# A minibinder on the loops and strands of ureidoglycolate hydrolase

The binder covered a patch of ureidoglycolate hydrolase from Eubacteriales made mostly of loops, with some strand, where aliphatic and aromatic side chains lay among charged ones. Every structure and binding effect described here was predicted by computation, and none was measured.

Target sequence: MENRHMKKIKVQVLDPKSFEPFGVVISTDNFEPDRVPGAFDWYGELADFNDIDHATFNLMTVYPREVKIEKFECHVKTREAVIPLGGKGVIIPLSPPGEVTEDSIAAFYVPGNKAVVFHPGTWHYVPFTFEDSANFITAYRRDTSKDDVQYAEPPYPMEIEI

Starting minibinder, 67 residues: SKEEARKRVAEIEAAMKGYKEQVAGLSALLPGKDEEEELEINLKKAVHNIKIANLRKLRDEIRREFL

Computed backbone of the complex, before any changes:
Amino acid sequence: MENRHMKKIKVQVLDPKSFEPFGVVISTDNFEPDRVPGAFDWYGELADFNDIDHATFNLMTVYPREVKIEKFECHVKTREAVIPLGGKGVIIPLSPPGEVTEDSIAAFYVPGNKAVVFHPGTWHYVPFTFEDSANFITAYRRDTSKDDVQYAEPPYPMEIEI
Amino acid sequence: SKEEARKRVAEIEAAMKGYKEQVAGLSALLPGKDEEEELEINLKKAVHNIKIANLRKLRDEIRREFL
């Protein structure tokens, strides 16, 4: 009998250990800051943004769409920072550098007060927002959009467990 | 007809407003929640957001064809 049921991806809440195959988490969790009482807490050196020839900053606005994983992109000559503006959480679909398979694909909930830095080659796509729109600062190597974009697809369109 | 299409669009927009109000109600629960609770609330919003997206698509199709 032909099986028409497709695998659904369970969303993981962002965690530095489980995220390690994809990148580095920027978060205040489990870090003791340098403090100036009444002024600030400083959480230094949370993620390196190294080996990038001429990094640049971008703004990205995303809009709501069906929560379905159909496409990935990656950049192999740069890391990529994805930093929420406006404090709203999103789901980011991801796969580690290398082959995209149904077993390598993950989805992470990134709270709006945390950010990520993807490894070179990490497969990712447009964050899924739960708002009318969501804004991000992204950063990667200048000219990446022109000369360092590869695409892949999952083995089939994959739904996220809701 | 254009008149019937405008009425249909208005009905769709009223339904969308209702779902948008449900989403706003869920968003109001977010302050003070931990990350697992936040995800749960946002997934409930996604149910309504799917309905809004489907209604928007239908509205836009009616506008293109008749208006």
């Amino acid at each position: 009998m032909e099986n028409r049921h497709m695998k659904k991806i369970k969303v993981q809440v962002l965690d530095p250990k489980s995220f390690e195959p994809f990148g580095v988490v920027i978060s205040t969790d489990n870090f003791e800051p340098d403090r100036v009482p009444g002024a600030f807490d400083w959480y230094g050196e949370l993620a390196d943004f190294n080996d990038i020839d001429h990094a640049t900053f971008n703004l990205m606005t995303v809009y709501p769409r069906e929560v379905k994983i159909e496409k990935f992109e990656c950049h192999v000559k740069t890391r990529e920072a994805v930093i929420p503006l406006g404090g709203k959480g999103v789901i980011i679909p991801l796969s580690p550098p290398g082959e995209v398979t149904e077993d390598s694909i993950a989805a992470f909930y990134v709270p709006g007060n945390k950010a990520v830095v993807f490894h070179p080659g990490t497969w990712h796509y447009v964050p899924f927002t739960f708002e009318d729109s969501a804004n991000f600062i992204t950063a990667y190597r200048r000219d990446t959009s022109k000369d360092d974009v590869q695409y892949a697809e999952p083995p089939y369109p994959m739904e996220i467990e809701i | 007809s254009k008149e019937e299409a405008r009425k249909r669009v208005a009905e769709i927009e009223a339904a969308m407003k209702g779902y948008k109000e449900q989403v706003a109600g869920l968003s109001a629960l977010l302050p003070g929640k931990d990350e697992e609770e936040e995800l749960e609330i946002n997934l409930k919003k996604a149910v309504h957001n799917i309905k809004i997206a489907n209604l928007r698509k239908l509205r836009d199709e009616i506008r293109r064809e008749f208006l």

The starting design met the target through helix 2. Binder L39, L43 and A46 rested against target V11, I162 and F130, respectively, while E35 and K45 formed salt bridges with target K114 and E131. Each mutant changed one binder residue in the incumbent, the best design up to that point.

## Helix 2 around target Y109 and F130

Against the incumbent, N42->T likely tied on binding. The asparagine had hydrogen-bonded to target Y109 and touched F130. Threonine lay against both rings without that bond, while binder S27 gained a hydrogen bond to target E131. The original bond appeared replaceable, and the starting design was kept.

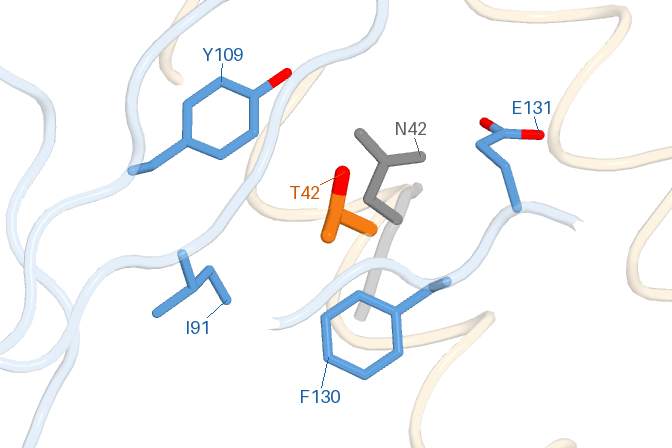
N42->T beside target I91, Y109, F130 and E131, with the old side chain gray, the new one orange and target residues blue. Here and below, any dashes link polar atoms that lie close in one sampled model; the text counts only contacts that most of the models share.

Predicted binding stayed level with K45->V. The lysine's salt bridge to target E131 gave way to contact between valine and target F130. Either the bridge contributed little or the new packing compensated for it. K45 remained.

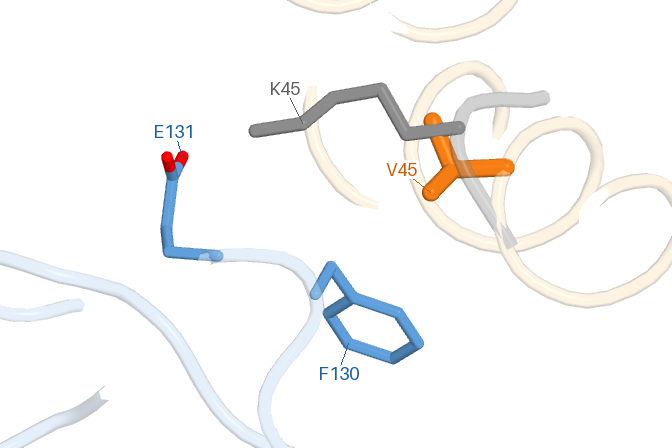
K45->V with target F130 and E131.

Relative to the incumbent, L39->I seemed to disfavor complex formation in the model. Isoleucine kept leucine's contacts with target V11 and Y109 and added V13, but binder E35 and E36 lost their packing on target P111 and V13, respectively. Branching closer to the backbone may have unsettled this end of the helix, and L39 was retained.

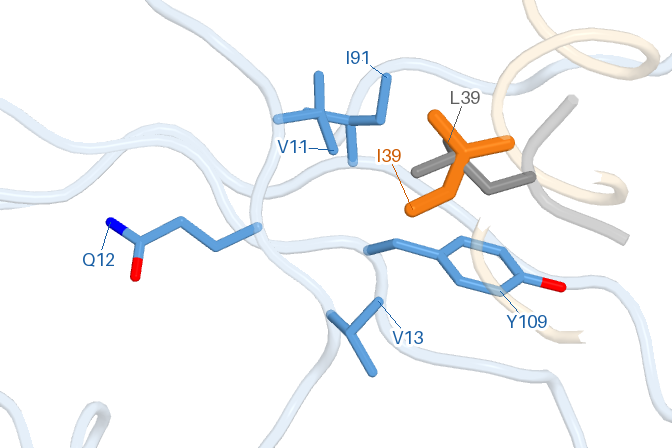
L39->I with target V11, V13, I91 and Y109.

Introduced into the incumbent, N42->L produced a large predicted gain in binding. Leucine gave up the hydrogen bond to target Y109 and packed against both Y109 and F130. Threonine had touched the same rings without benefit, so leucine's larger nonpolar surface and greater preference for helices probably made the difference. This mutant became the incumbent.

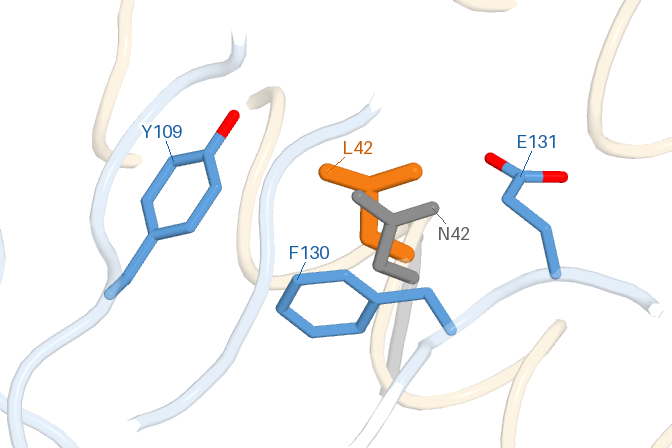
N42->L with target Y109, F130 and E131.

## Helix 2 from position 42 to position 54

With N54->K, the binder was predicted to bind less readily. A hydrogen bond from asparagine to target E66 became a salt bridge with some packing against the same residue. The contacts did not explain the loss, though exposed ion pairs often yield little in water. N54 stayed.

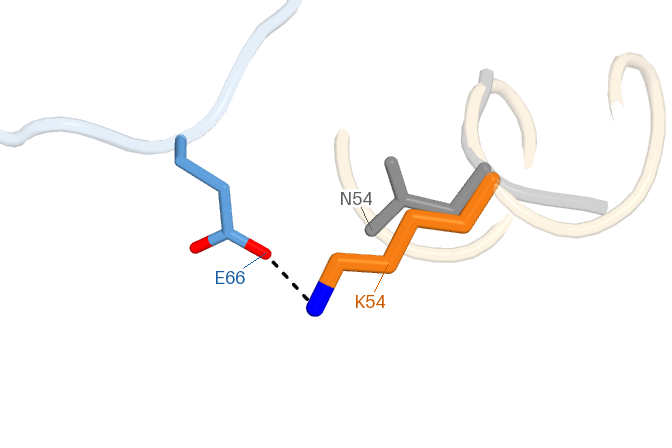
N54->K with target E66.

For predicted binding, L42->Y was strongly detrimental. Tyrosine kept leucine's partners, target Y109 and F130, reached G89, I91 and E131, and hydrogen-bonded to the backbone of G89 and F130. However, binder E35, L39 and L43 lost contact with target V13, F130 and I162, respectively. The bulky ring may have made its own contacts at its neighbors' expense. L42 was kept.

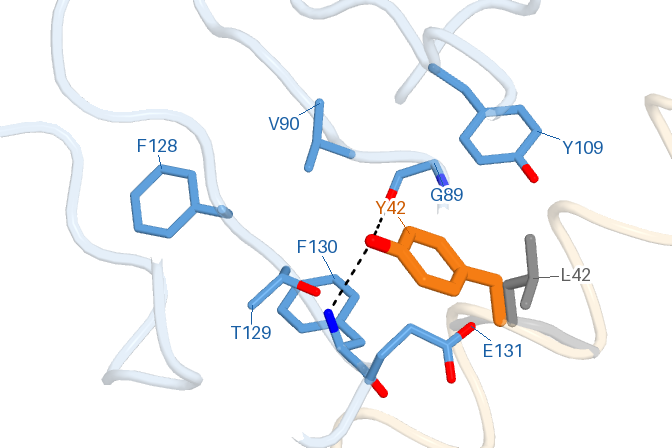
L42->Y with target G89, Y109, F130 and E131.

Against the incumbent, I50->L likely lost on binding by a wide margin. Isoleucine had rested on target R65, whereas leucine only grazed I162. Binder L39 and L43 also came away from target F130, and N49 from P64. Losses so widely spread suggested that the helix had shifted, although the two side chains differ only in branching. I50 remained.

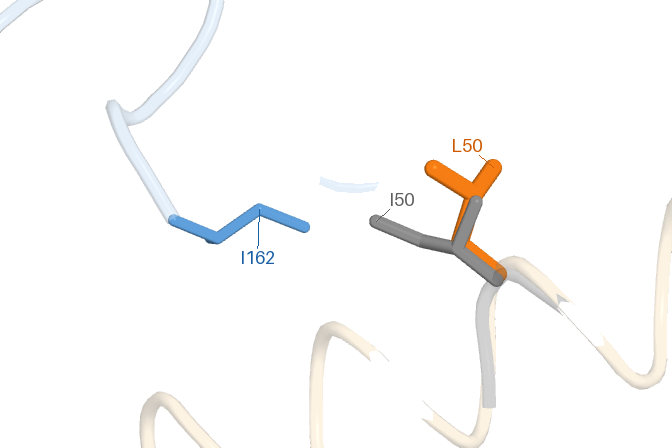
I50->L near target I162, with the old binder overlaid on the new pose.

Computed binding rose with A46->M. Alanine had reached only target F130, while methionine extended to V67, I91 and F128 as well. Its long, flexible side chain probably filled nonpolar space that a methyl group had left empty. Binder N49 lost contact with target P64, but the mutant became the incumbent, now carrying L42 and M46.

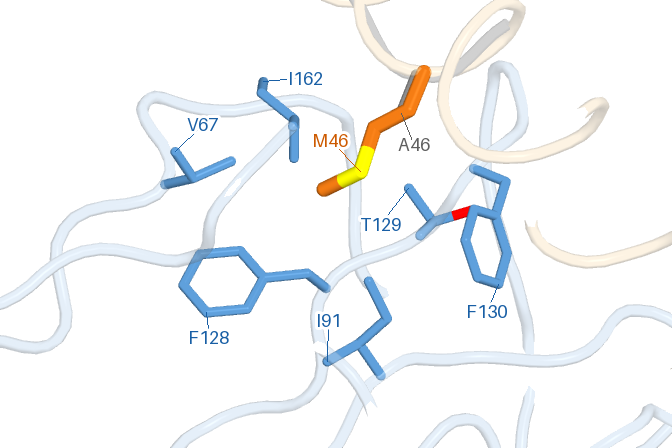
A46->M among target V67, I91, F128 and F130.

## Helix 2 opposite target V11, Y109 and I162

Relative to the incumbent, L43->K seemed to leave modelled complex formation unaffected. Lysine kept leucine's contact with target I162 and added V11, while binder M46 took up a contact with I162 and V47 lost one. The hydrocarbon stem of lysine may have stood in for leucine, with its charge free to face water. L43 was retained.

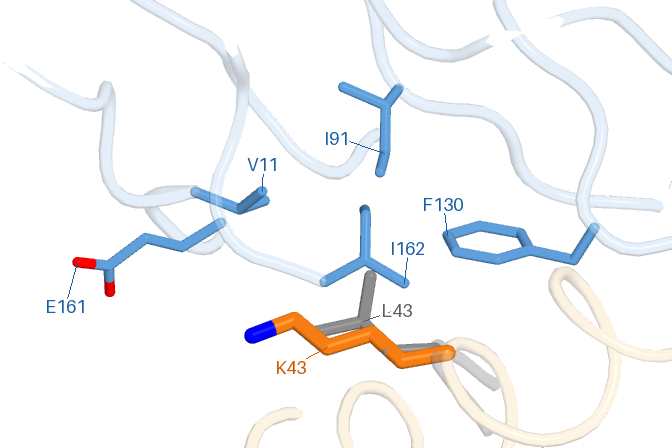
L43->K with target V11, I91, F130 and I162.

Introduced into the incumbent, L39->R produced a large predicted loss in binding. Leucine by then touched target V11, V13, Y109 and F130. Arginine lost F130, kept the others and hydrogen-bonded to the backbone of V11. That bond probably could not repay the cost of placing a charge among nonpolar groups. Together with the isoleucine mutant, this suggested that both shape and chemistry mattered here, and L39 stayed.

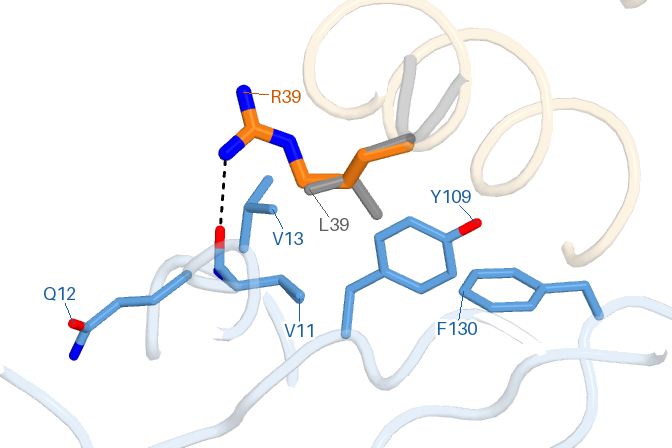
L39->R with target V11, V13, Y109 and F130.

With E38->R, the binder was expected to bind as before. Glutamate had hydrogen-bonded to target Y109, which arginine only brushed. Binder E35 took over that bond, leaving both its salt bridge with target K114 and the like charge of target D29. These exchanges may have cancelled out, and E38 was kept.

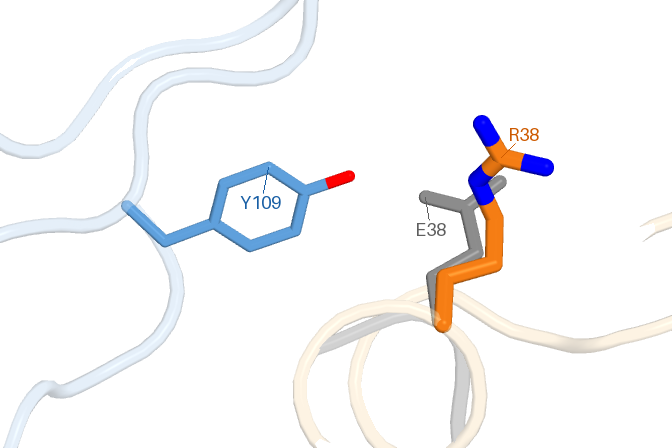
E38->R with target Y109.

## Helices 1 and 2, at and away from the contact face

For predicted binding, H48->L was neutral. Neither side chain made a lasting contact with the target, so the added nonpolar surface apparently had nothing to cover. Binder L43 lost its contact with target I162 without evident cost. H48 remained.

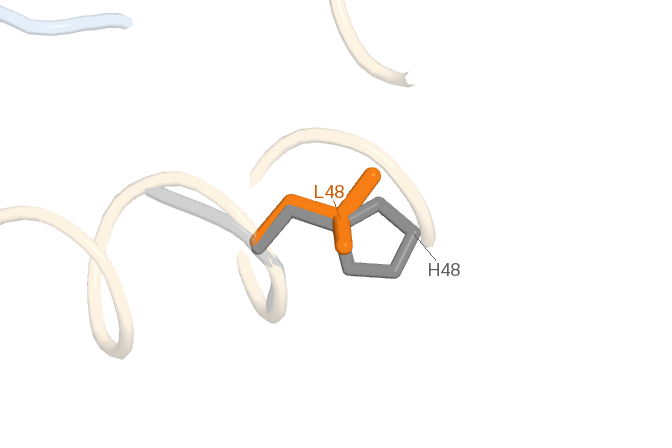
H48->L, with no target residue near enough to draw.

Against the incumbent, R63->E likely tied on binding. Near the end of helix 2, neither arginine nor glutamate engaged the target steadily, which probably explained why reversing the charge mattered so little. The change was not carried forward.

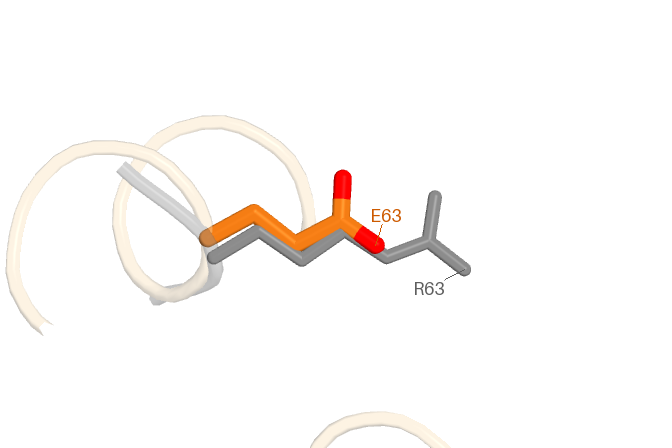
R63->E, with no target residue close enough to show.

Predicted binding dropped sharply with L43->N. Asparagine still touched target I162, as leucine had, but binder L39 lost target V11, M46 lost I91 and V47 lost I162. New contacts from L39 to target I162 and from I50 to target E66 evidently did not compensate. Since lysine had been tolerated, the likely problem was a short side chain that held its polar group near the nonpolar surface and suited a helix poorly. L43 stayed.

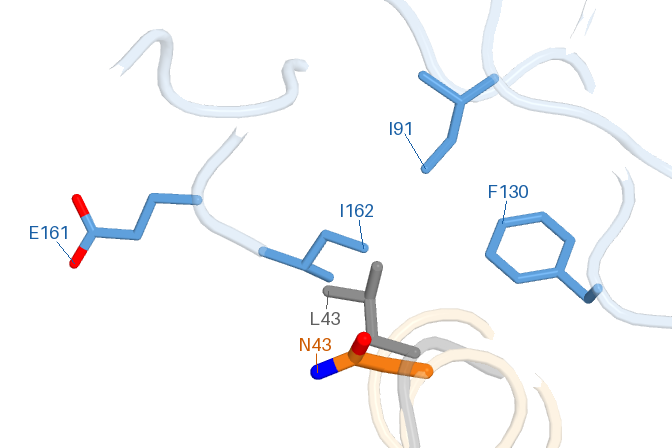
L43->N with target I91, F130, E161 and I162.

Relative to the incumbent, S27->D seemed to leave complex formation unchanged in the model. This helix 1 serine had no persistent target contact, while aspartate brought a negative charge near target E131. Any repulsion was apparently weak, perhaps screened by water. S27 was retained.

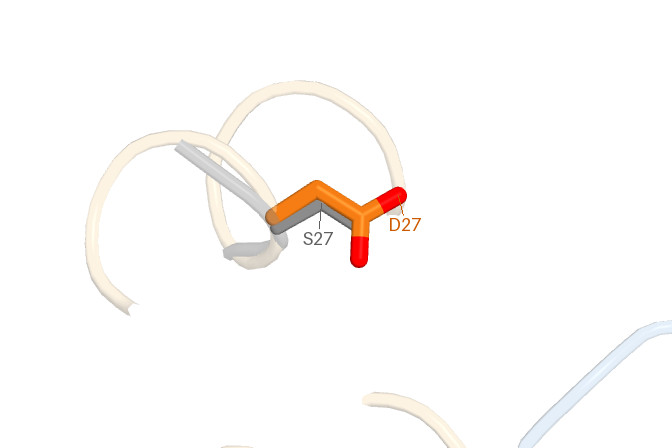
S27->D, with no target residue within drawing range.

Introduced into the incumbent, E61->K produced no net change in predicted binding. Neither glutamate nor lysine held a contact with the target from this late position in helix 2, consistent with the indifference to charge. E61 was kept.

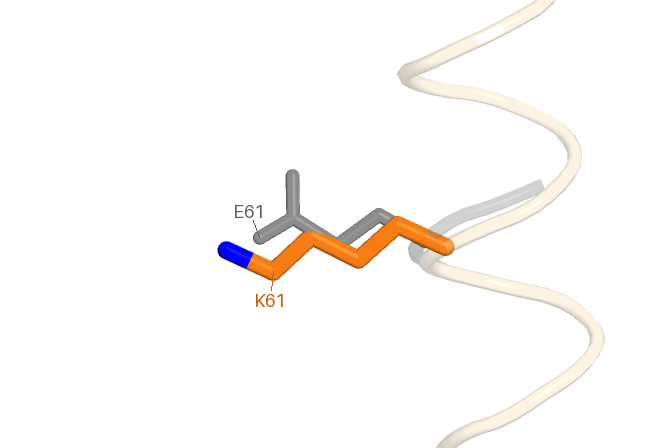
E61->K, with no target residue near enough to appear.

## The complex and the target's preferences

The best design overall was N42->L + A46->M. Its predicted binding was far better than that of the starting design, and its interface was modelled with confidence.

Final sequence: SKEEARKRVAEIEAAMKGYKEQVAGLSALLPGKDEEEELEILLKKMVHNIKIANLRKLRDEIRREFL

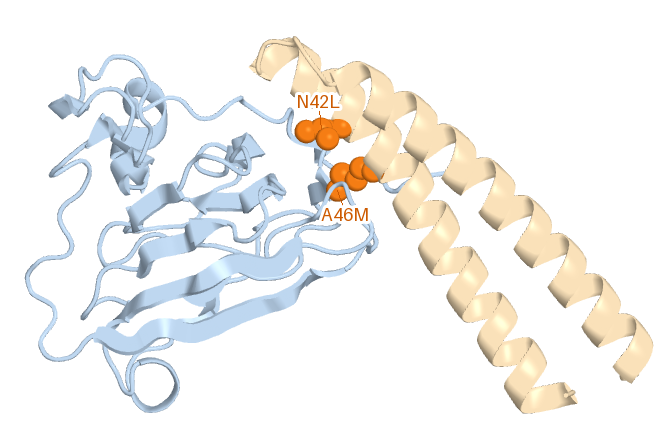
The whole final complex, with the target pale blue, the binder pale orange and the changed side chains, L42 and M46, as orange spheres.

The predictions favored a nonpolar stripe along helix 2, with each side chain fitted to its site. That meant leucine at binder position 39 against target V11, V13, Y109 and F130, leucine at 42 against Y109 and F130, and methionine at 46 reaching V67, I91, F128 and F130. Position 43, over target I162, appeared to need a substantial hydrocarbon portion, which leucine or lysine supplied. Isoleucine was preferred at 50, against target R65, and asparagine at 54. Positions 27, 38, 45, 48, 61 and 63 tolerated the changes tried without gaining from them.

The predictions argued against isoleucine or arginine at 39, tyrosine at 42, asparagine at 43, leucine at 50 and lysine at 54. New hydrogen bonds or salt bridges did not by themselves improve computed binding. The gains came from nonpolar side chains that covered more of the surface around target F130 while largely preserving their neighbors' contacts.